# Reading an antibody interface on an HxlR-type protein

Let's begin with a histidine. It sits on a helix of our target, a bacterial HTH hxlR-type domain-containing protein, and the third CDR loops of both antibody chains converge on it.

Here is the target: MGMGENKLPQCGVERFLLLLDGPWATLLVRELLHGPRRFTELRETLAGISAHTLTHRLRRFEAHGLVTRTAYAETPPRVVYELTDLGRSLSDVLNAMNAWGETIPDDRLERL

And here is our starting Fv: VH: QVQLQESGPGLVKPSETLSLTCTVSGFSLKNLKIHWVRQAPGKGLEWLGVISSSGWTHYNTPFTSRLTISVDTSKNQFSLKLSSVTAADTAVYYCARERFDSFDHWGQGTLVTVSS VL: EIVLTQSPDFQSVTPKEKVTITCRASQSVYTNLHWYQQKPDQSPKLLIKHASNLASGIPSRFSGSGSGTDFTLTINSLEAEDAATYYCQQGYRYPFTFGQGTKLEIK

Here is the predicted structure of the unmutated complex.
Amino acid sequence: MGMGENKLPQCGVERFLLLLDGPWATLLVRELLHGPRRFTELRETLAGISAHTLTHRLRRFEAHGLVTRTAYAETPPRVVYELTDLGRSLSDVLNAMNAWGETIPDDRLERL
Amino acid sequence: QVQLQESGPGLVKPSETLSLTCTVSGFSLKNLKIHWVRQAPGKGLEWLGVISSSGWTHYNTPFTSRLTISVDTSKNQFSLKLSSVTAADTAVYYCARERFDSFDHWGQGTLVTVSS
Amino acid sequence: EIVLTQSPDFQSVTPKEKVTITCRASQSVYTNLHWYQQKPDQSPKLLIKHASNLASGIPSRFSGSGSGTDFTLTINSLEAEDAATYYCQQGYRYPFTFGQGTKLEIK
Repeated sequence: MGMGENKLPQCGVERFLLLLDGPWATLLVRELLHGPRRFTELRETLAGISAHTLTHRLRRFEAHGLVTRTAYAETPPRVVYELTDLGRSLSDVLNAMNAWGETIPDDRLERL
Repeated sequence: QVQLQESGPGLVKPSETLSLTCTVSGFSLKNLKIHWVRQAPGKGLEWLGVISSSGWTHYNTPFTSRLTISVDTSKNQFSLKLSSVTAADTAVYYCARERFDSFDHWGQGTLVTVSS
Repeated sequence: EIVLTQSPDFQSVTPKEKVTITCRASQSVYTNLHWYQQKPDQSPKLLIKHASNLASGIPSRFSGSGSGTDFTLTINSLEAEDAATYYCQQGYRYPFTFGQGTKLEIK
């Protein structure tokens, strides 16, 4: 029982953050937008991501219906991740994030 | 300043391998993707494939058996090899820098003619 | 593969007129549709990214619109230097694809 468990956020940004928080979530969606990928391919293009972090993100995405995981019976087995229609609908969100980020001058970022 | 420059032989005999190099400068290779695009004379643009700076590649379906794209980050060079060429492979070949799924800078292009 | 069909293939136009070029995708690409200008013997030049965002250094007479499957490039007051071939490109899924091109000539 949990009164907080029955009160999902009504704000769309908060709902988004339940699905896509942290430094790798949107970059992972970006890589999967162009088609199916194997785990090792995602690690290769997301330089610096740990196997633990990537596994956790993919499991969360699958649990929330953003990604499907397909295991083909081959030797060795081939596992492929692909965005669902819900996951692919994030394309315009990522475009908006990019467009806004491009307006930020370098000196604003260098002060960090 | 951002520069991409294609180079390679302008004439290749049928059945041989076309080999090109794209040399880049003026920008970071970190998390970069470079695309290869060609254009037959008087025709439209055809996407060949992509390579990340880490070496990950994806090729357009008709070329999967003949195309190899590679990178040497120590030389700022991206290479394309297309085997078993025919007259249909005569085209101007471009390399292009991707910025969020569009190509914001292109090389000048190099014409490759396949002549028997 | 996502097929992009441009219309028209060719158009002869008078300076200062408004020009509209369309690009239709065989399936939704959301707003991941980009426009290029290519003058004879030159490389393509990015004009519009993500359906409607003007690329750096592109004159404001160029604009783009659309989402999903139907996209439009507009030149509001054509200038002589706008004579070129125009291509749309989707960046939504590999393989990336281009439209067949629209050639504009000046009358």

That histidine is H34. Binder residues always carry VH or VL, the others belong to the target, and numbering runs sequentially along each chain. None of these binders has been made or tested; structures and outcomes alike are computed. Each candidate is built on the best design so far, which we call the template.

## 1. VL Y92L and Y94T

Our first candidate carries VL Y92L and Y94T, and is predicted to bind far worse than the template. In CDR-L3, leucine gives up the tyrosine's contact with R88, while threonine keeps the backbone hydrogen bond to H34 but no longer rests against it. Losing that aromatic cover may be costly, though we can't separate the changes.

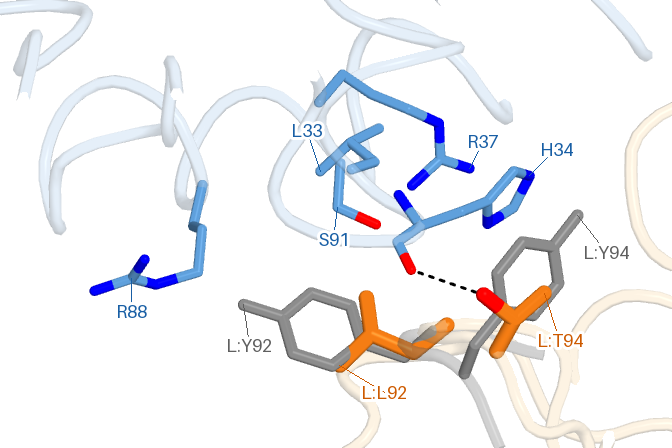
VL Y92L and Y94T near H34 and R88, with old side chains gray, new ones orange and target residues blue. Here and below, any dashes link polar atoms that lie close in one sampled model; a bond that most other predictions lack is treated as absent in the text.

## 2. VH W56F

In this binder, VH W56F reduces predicted binding. The CDR-H2 tryptophan spreads across R37, E41, E44 and T45, whereas phenylalanine reaches only R37 and E41. With the loop as it stands, the smaller ring seems to cover too little.

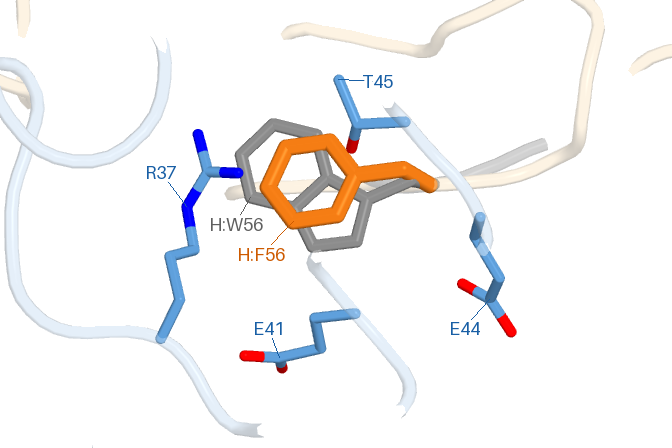
VH W56F beside R37, E41, E44 and T45.

## 3. VH D101Q and VL Y30R

With VH D101Q and VL Y30R, the modelled association is disfavored relative to the template. Arginine pairs with D92 but covers less of its helix. In CDR-H3, neutral glutamine forfeits the salt bridge to R30 and the hydrogen bond to H34, and VH E98 releases R30 too. Those losses plausibly outweigh the new pair.

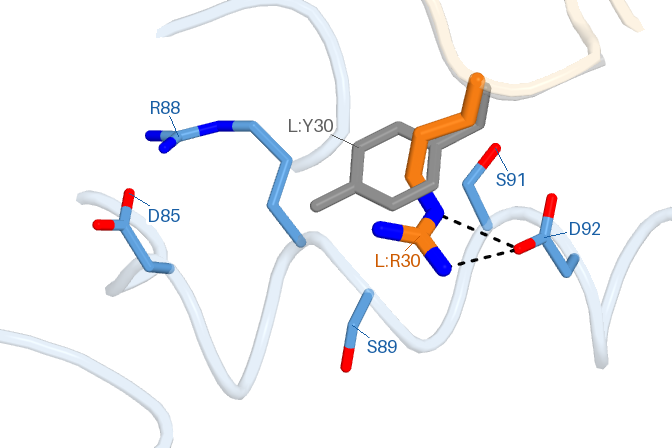
VL Y30R near S89 and D92.

## 4. VH S54D, G55L and F100Y, with VL Y30P

Once VH S54D, G55L and F100Y and VL Y30P are introduced, the predicted interaction weakens. The new tyrosine hydrogen-bonds to N95, but aspartate drops the bond to E44's backbone, leucine finds no lasting partner, and proline touches only S91. Reduced helix coverage and an acid beside E44 are both suspects.

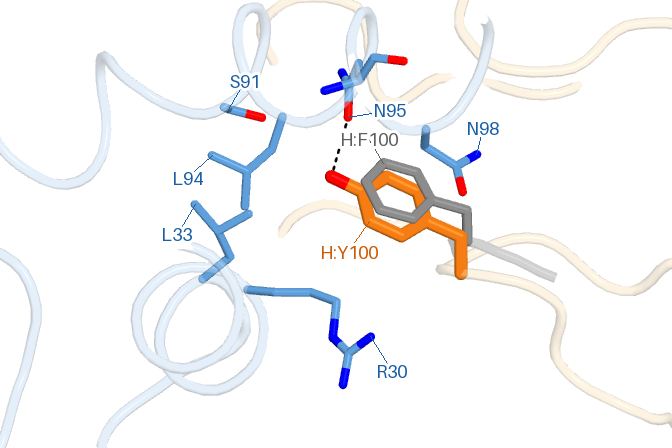
VH F100Y among R30, L94, N95 and N98.

## 5. VH S54G and W56F

Here VH S54G and W56F raise predicted binding, and this becomes our template. Phenylalanine now reaches E44 as well as R37 and E41. Glycine loses the hydrogen bond to E44's backbone, but VH S52 takes it over, and VH N31 bonds to A47's backbone. Only the glycine distinguishes this from candidate 2, so it may let the loop settle around the smaller ring.

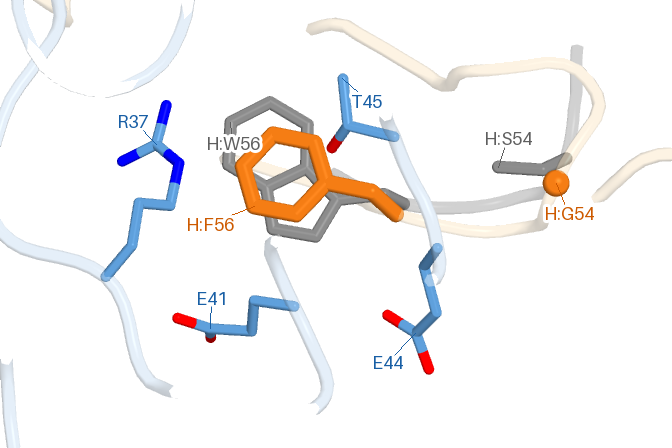
VH S54G and W56F beside R37, E41, E44 and T45.

## 6. VH F100Y and VL H50L

Now take VH F100Y with VL H50L, a candidate expected to fall far short of the template. Beforehand, the phenylalanine nestles among R30, L94, N95 and N98, and the histidine hydrogen-bonds to N95. The new complex can't be placed reliably, so contacts offer no explanation.

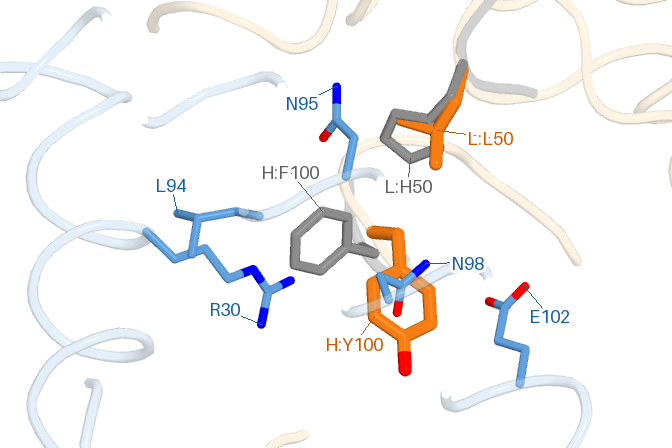
VH F100Y and VL H50L overlaid on the template's pose, near R30 and N95.

## 7. VL F96T

VL F96T, on its own, reduces computed binding. This CDR-L3 ring leans against H34, and threonine makes no stable contact in its place. The small polar side chain probably just can't reach.

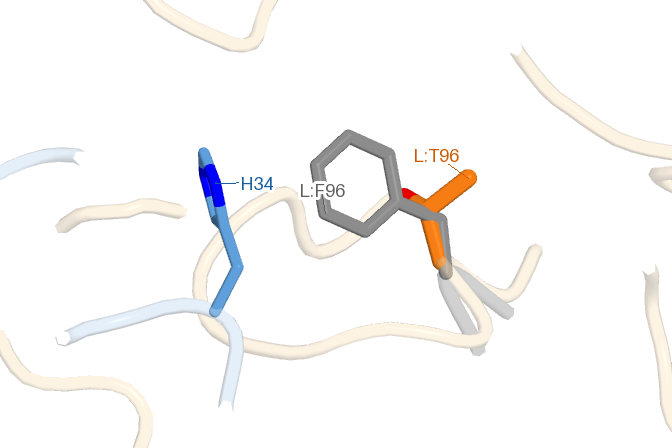
VL F96T beside H34.

## 8. VL Y30D

For VL Y30D, association is predicted to be less favorable than for the template. The CDR-L1 tyrosine lies along S89, S91 and D92, while aspartate merely grazes S91. Next door, VL T31 loses its hold on D92. Lost surface and repulsion from D92 could both contribute.

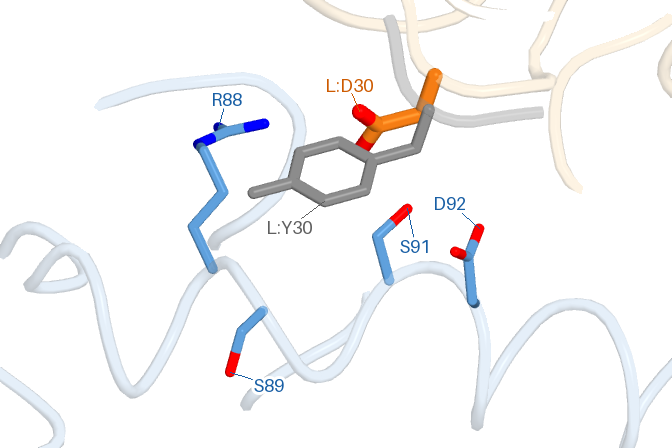
VL Y30D near S89, S91 and D92.

## 9. VH G54T and D101Y

Once we introduce VH G54T and D101Y, the modelled interaction weakens sharply. No trustworthy pose emerges, so we can only infer why. Tyrosine can't replace the charge that pairs with R30, and threonine may restrict CDR-H2.

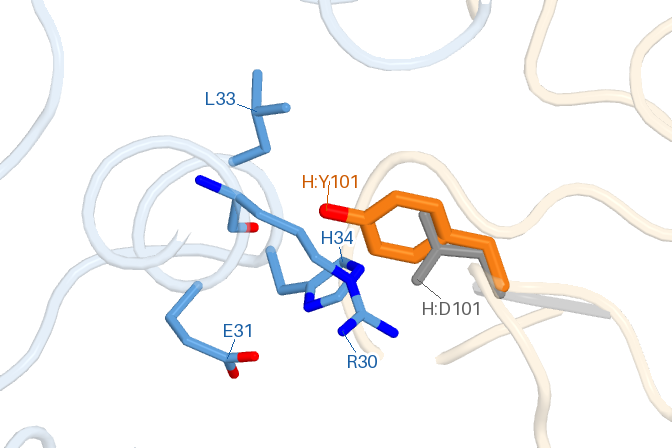
VH D101Y overlaid on the template's pose, near R30 and H34.

## 10. VH F56R

Here VH F56R greatly lowers predicted binding. You might expect arginine to suit E41 and E44, but the ring it replaces also lies against positively charged R37. The new arrangement is uncertain; a reasonable reading is that this patch prefers a flat, uncharged face.

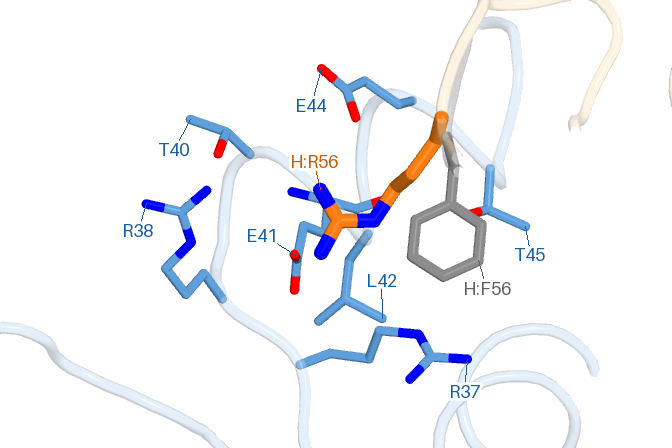
VH F56R overlaid on the template's pose, near R37, E41 and E44.

## 11. VH K33R, with VL Y30S, T31H and Y92Q

This candidate carries VH K33R with VL Y30S, T31H and Y92Q, and trails the template badly in computed binding. Arginine preserves the E31 salt bridge, serine and histidine hydrogen-bond to D92, and glutamine bonds to S91. Yet CDR-L1 loses its snug fit along that helix, and VH E98 lets go of R30. The hydrogen bonds apparently don't compensate.

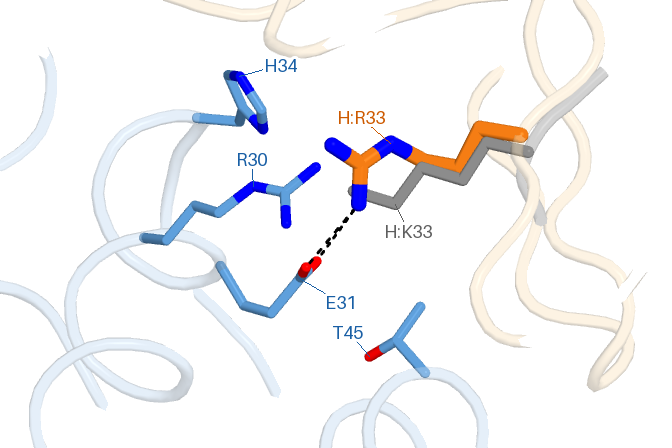
VH K33R near R30 and E31.

## 12. VH L32A, S52V and D101T, with VL F96W

Together, VH L32A, S52V and D101T and VL F96W cut predicted binding steeply. The leucine has no regular target contact, but the other changes alter partners of E44, R30 and H34. Without a dependable structure, we can't assign blame.

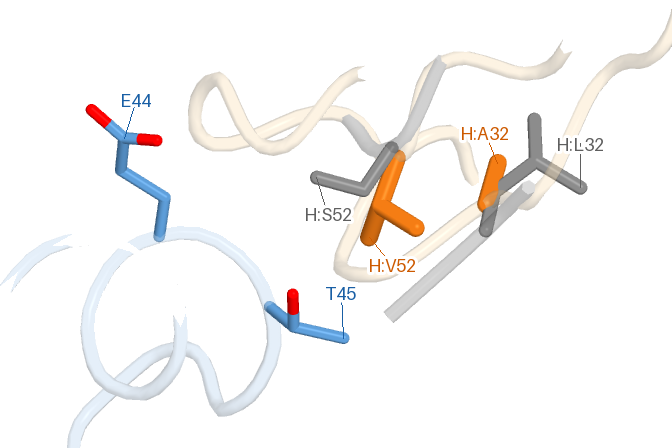
VH S52V and L32A overlaid on the template's pose, with E44 and T45.

## 13. VH S52A

With VH S52A, the modelled association is favored over the template, so we carry this change forward. Alanine surrenders the hydrogen bond to E44's backbone and tucks against T45. Across the interface, VL N32 gains bonds to S91 and N95, while VL H50 and VL G91 lose theirs to N95 and H34, respectively. A very small nonpolar group may let the whole binder seat better.

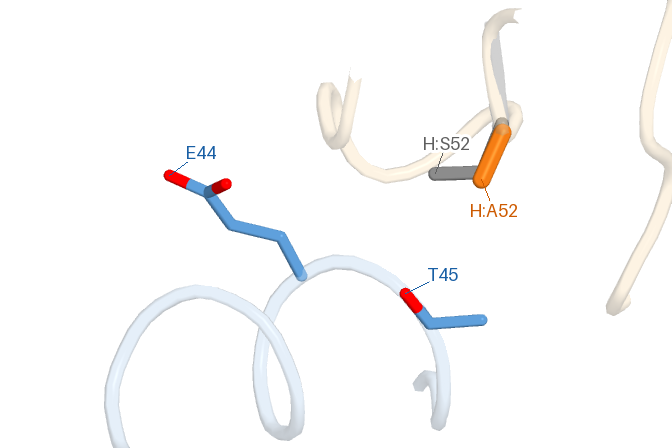
VH S52A beside E44 and T45.

## 14. VL R93L

Once VL R93L is introduced, the predicted interaction stays about the same, and we keep the template. Leucine still lies against H34. It loses the salt bridge to E82 but also removes a positive charge near R88, and those effects may cancel.

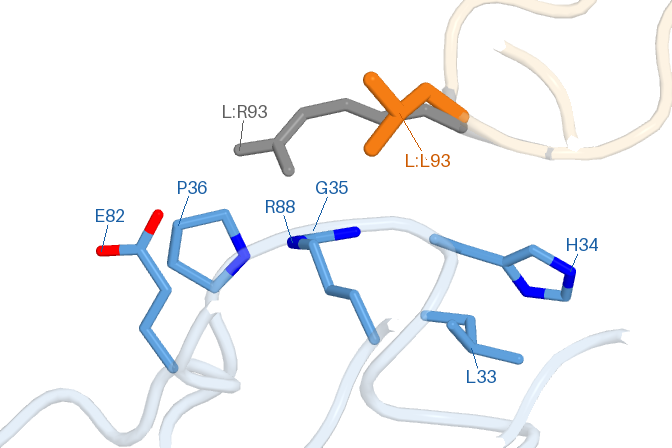
VL R93L near H34, E82 and R88.

## 15. VL Y92E

Here VL Y92E keeps computed binding roughly steady, and the template stands. By now the tyrosine only brushes the target, whereas glutamate pairs with R88 and hydrogen-bonds to S91. However, VL N32 loses its bonds to S91 and N95, perhaps offsetting the gain.

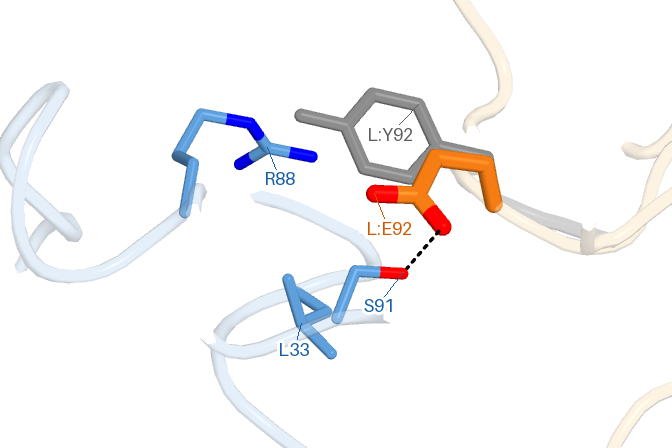
VL Y92E near R88 and S91.

## 16. VH G54R, with VL Y30L, G91T and Y92Q

Consider VH G54R with VL Y30L, G91T and Y92Q, a candidate predicted to underperform the template by a wide margin. Its placement is unresolved. Replacing glycines beside E44 and H34 could crowd the interface, and the ring along the D92 helix is gone, but these remain guesses.

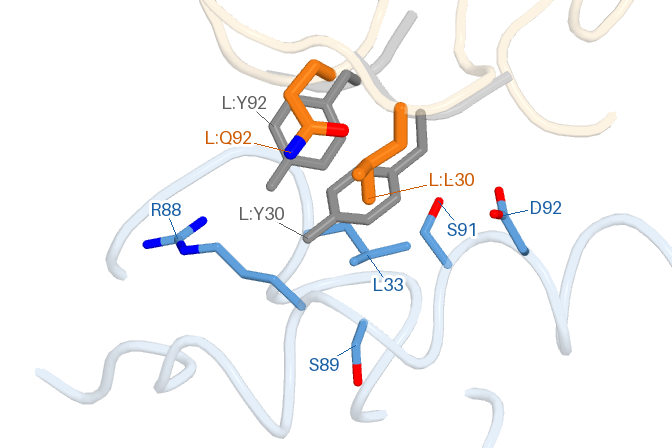
VL Y30L and Y92Q with R88, S91 and D92.

## 17. VH N31L and E98D, with VL T31S and R93L

In this binder, VH N31L and E98D with VL T31S and R93L boost predicted binding, giving us a new template. The CDR-H1 leucine settles against L46, which asparagine only skims. Aspartate retains the R30 salt bridge, serine keeps bonding to D92 though not N95, and the CDR-L3 leucine stays against H34. VH F56 also reaches T45. The leucine pairing with L46 is an attractive hydrophobic explanation, but no candidate isolates it.

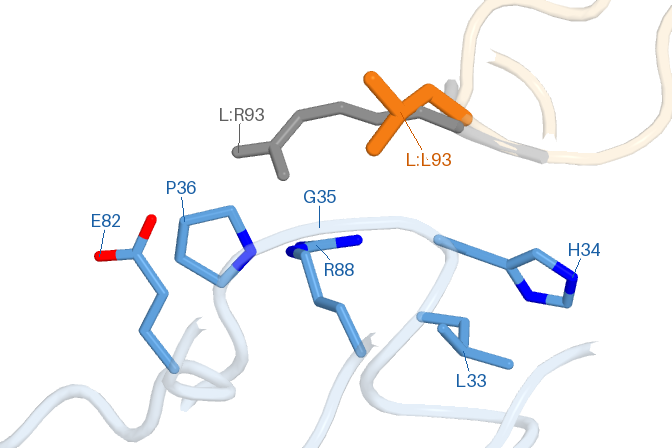
VL R93L with H34, E82 and R88.

## What this target asks of a binder

Candidate 17 is our best overall, with a confidently modelled interface and far better predicted binding than the start. It carries VH N31L, S52A, S54G, W56F and E98D, plus VL T31S and R93L.

Here is its sequence: VH: QVQLQESGPGLVKPSETLSLTCTVSGFSLKLLKIHWVRQAPGKGLEWLGVIASGGFTHYNTPFTSRLTISVDTSKNQFSLKLSSVTAADTAVYYCARDRFDSFDHWGQGTLVTVSS VL: EIVLTQSPDFQSVTPKEKVTITCRASQSVYSNLHWYQQKPDQSPKLLIKHASNLASGIPSRFSGSGSGTDFTLTINSLEAEDAATYYCQQGYLYPFTFGQGTKLEIK

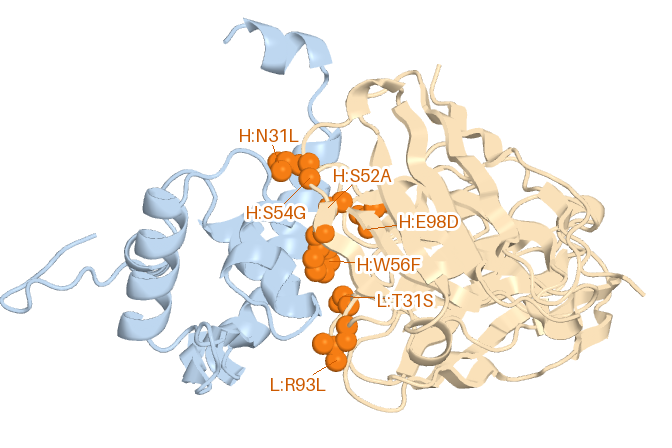
The whole final complex, with the target pale blue, the binder pale orange and side chains that differ from the start as orange spheres.

So we return to H34. The predictions favor flanking it with aromatic rings at VL 94 and VL 96, while acids at VH 98 and VH 101 meet R30 and VH K33 meets E31. Along the D92 helix, they favor tyrosine at VL 30 beside a small hydroxyl-bearing residue at VL 31, with VH F100 retained against L94 and N95.

Near E44 and T45, the favored combination is alanine at VH 52, glycine at VH 54 and phenylalanine at VH 56, with leucine at VH 31 reaching L46. VL 92 and VL 93 appear more forgiving.

The predictions argue against arginine at VH 56, against removing the acid at VH 101, and against trading well-seated rings for small polar side chains, even when the new design offers extra hydrogen bonds.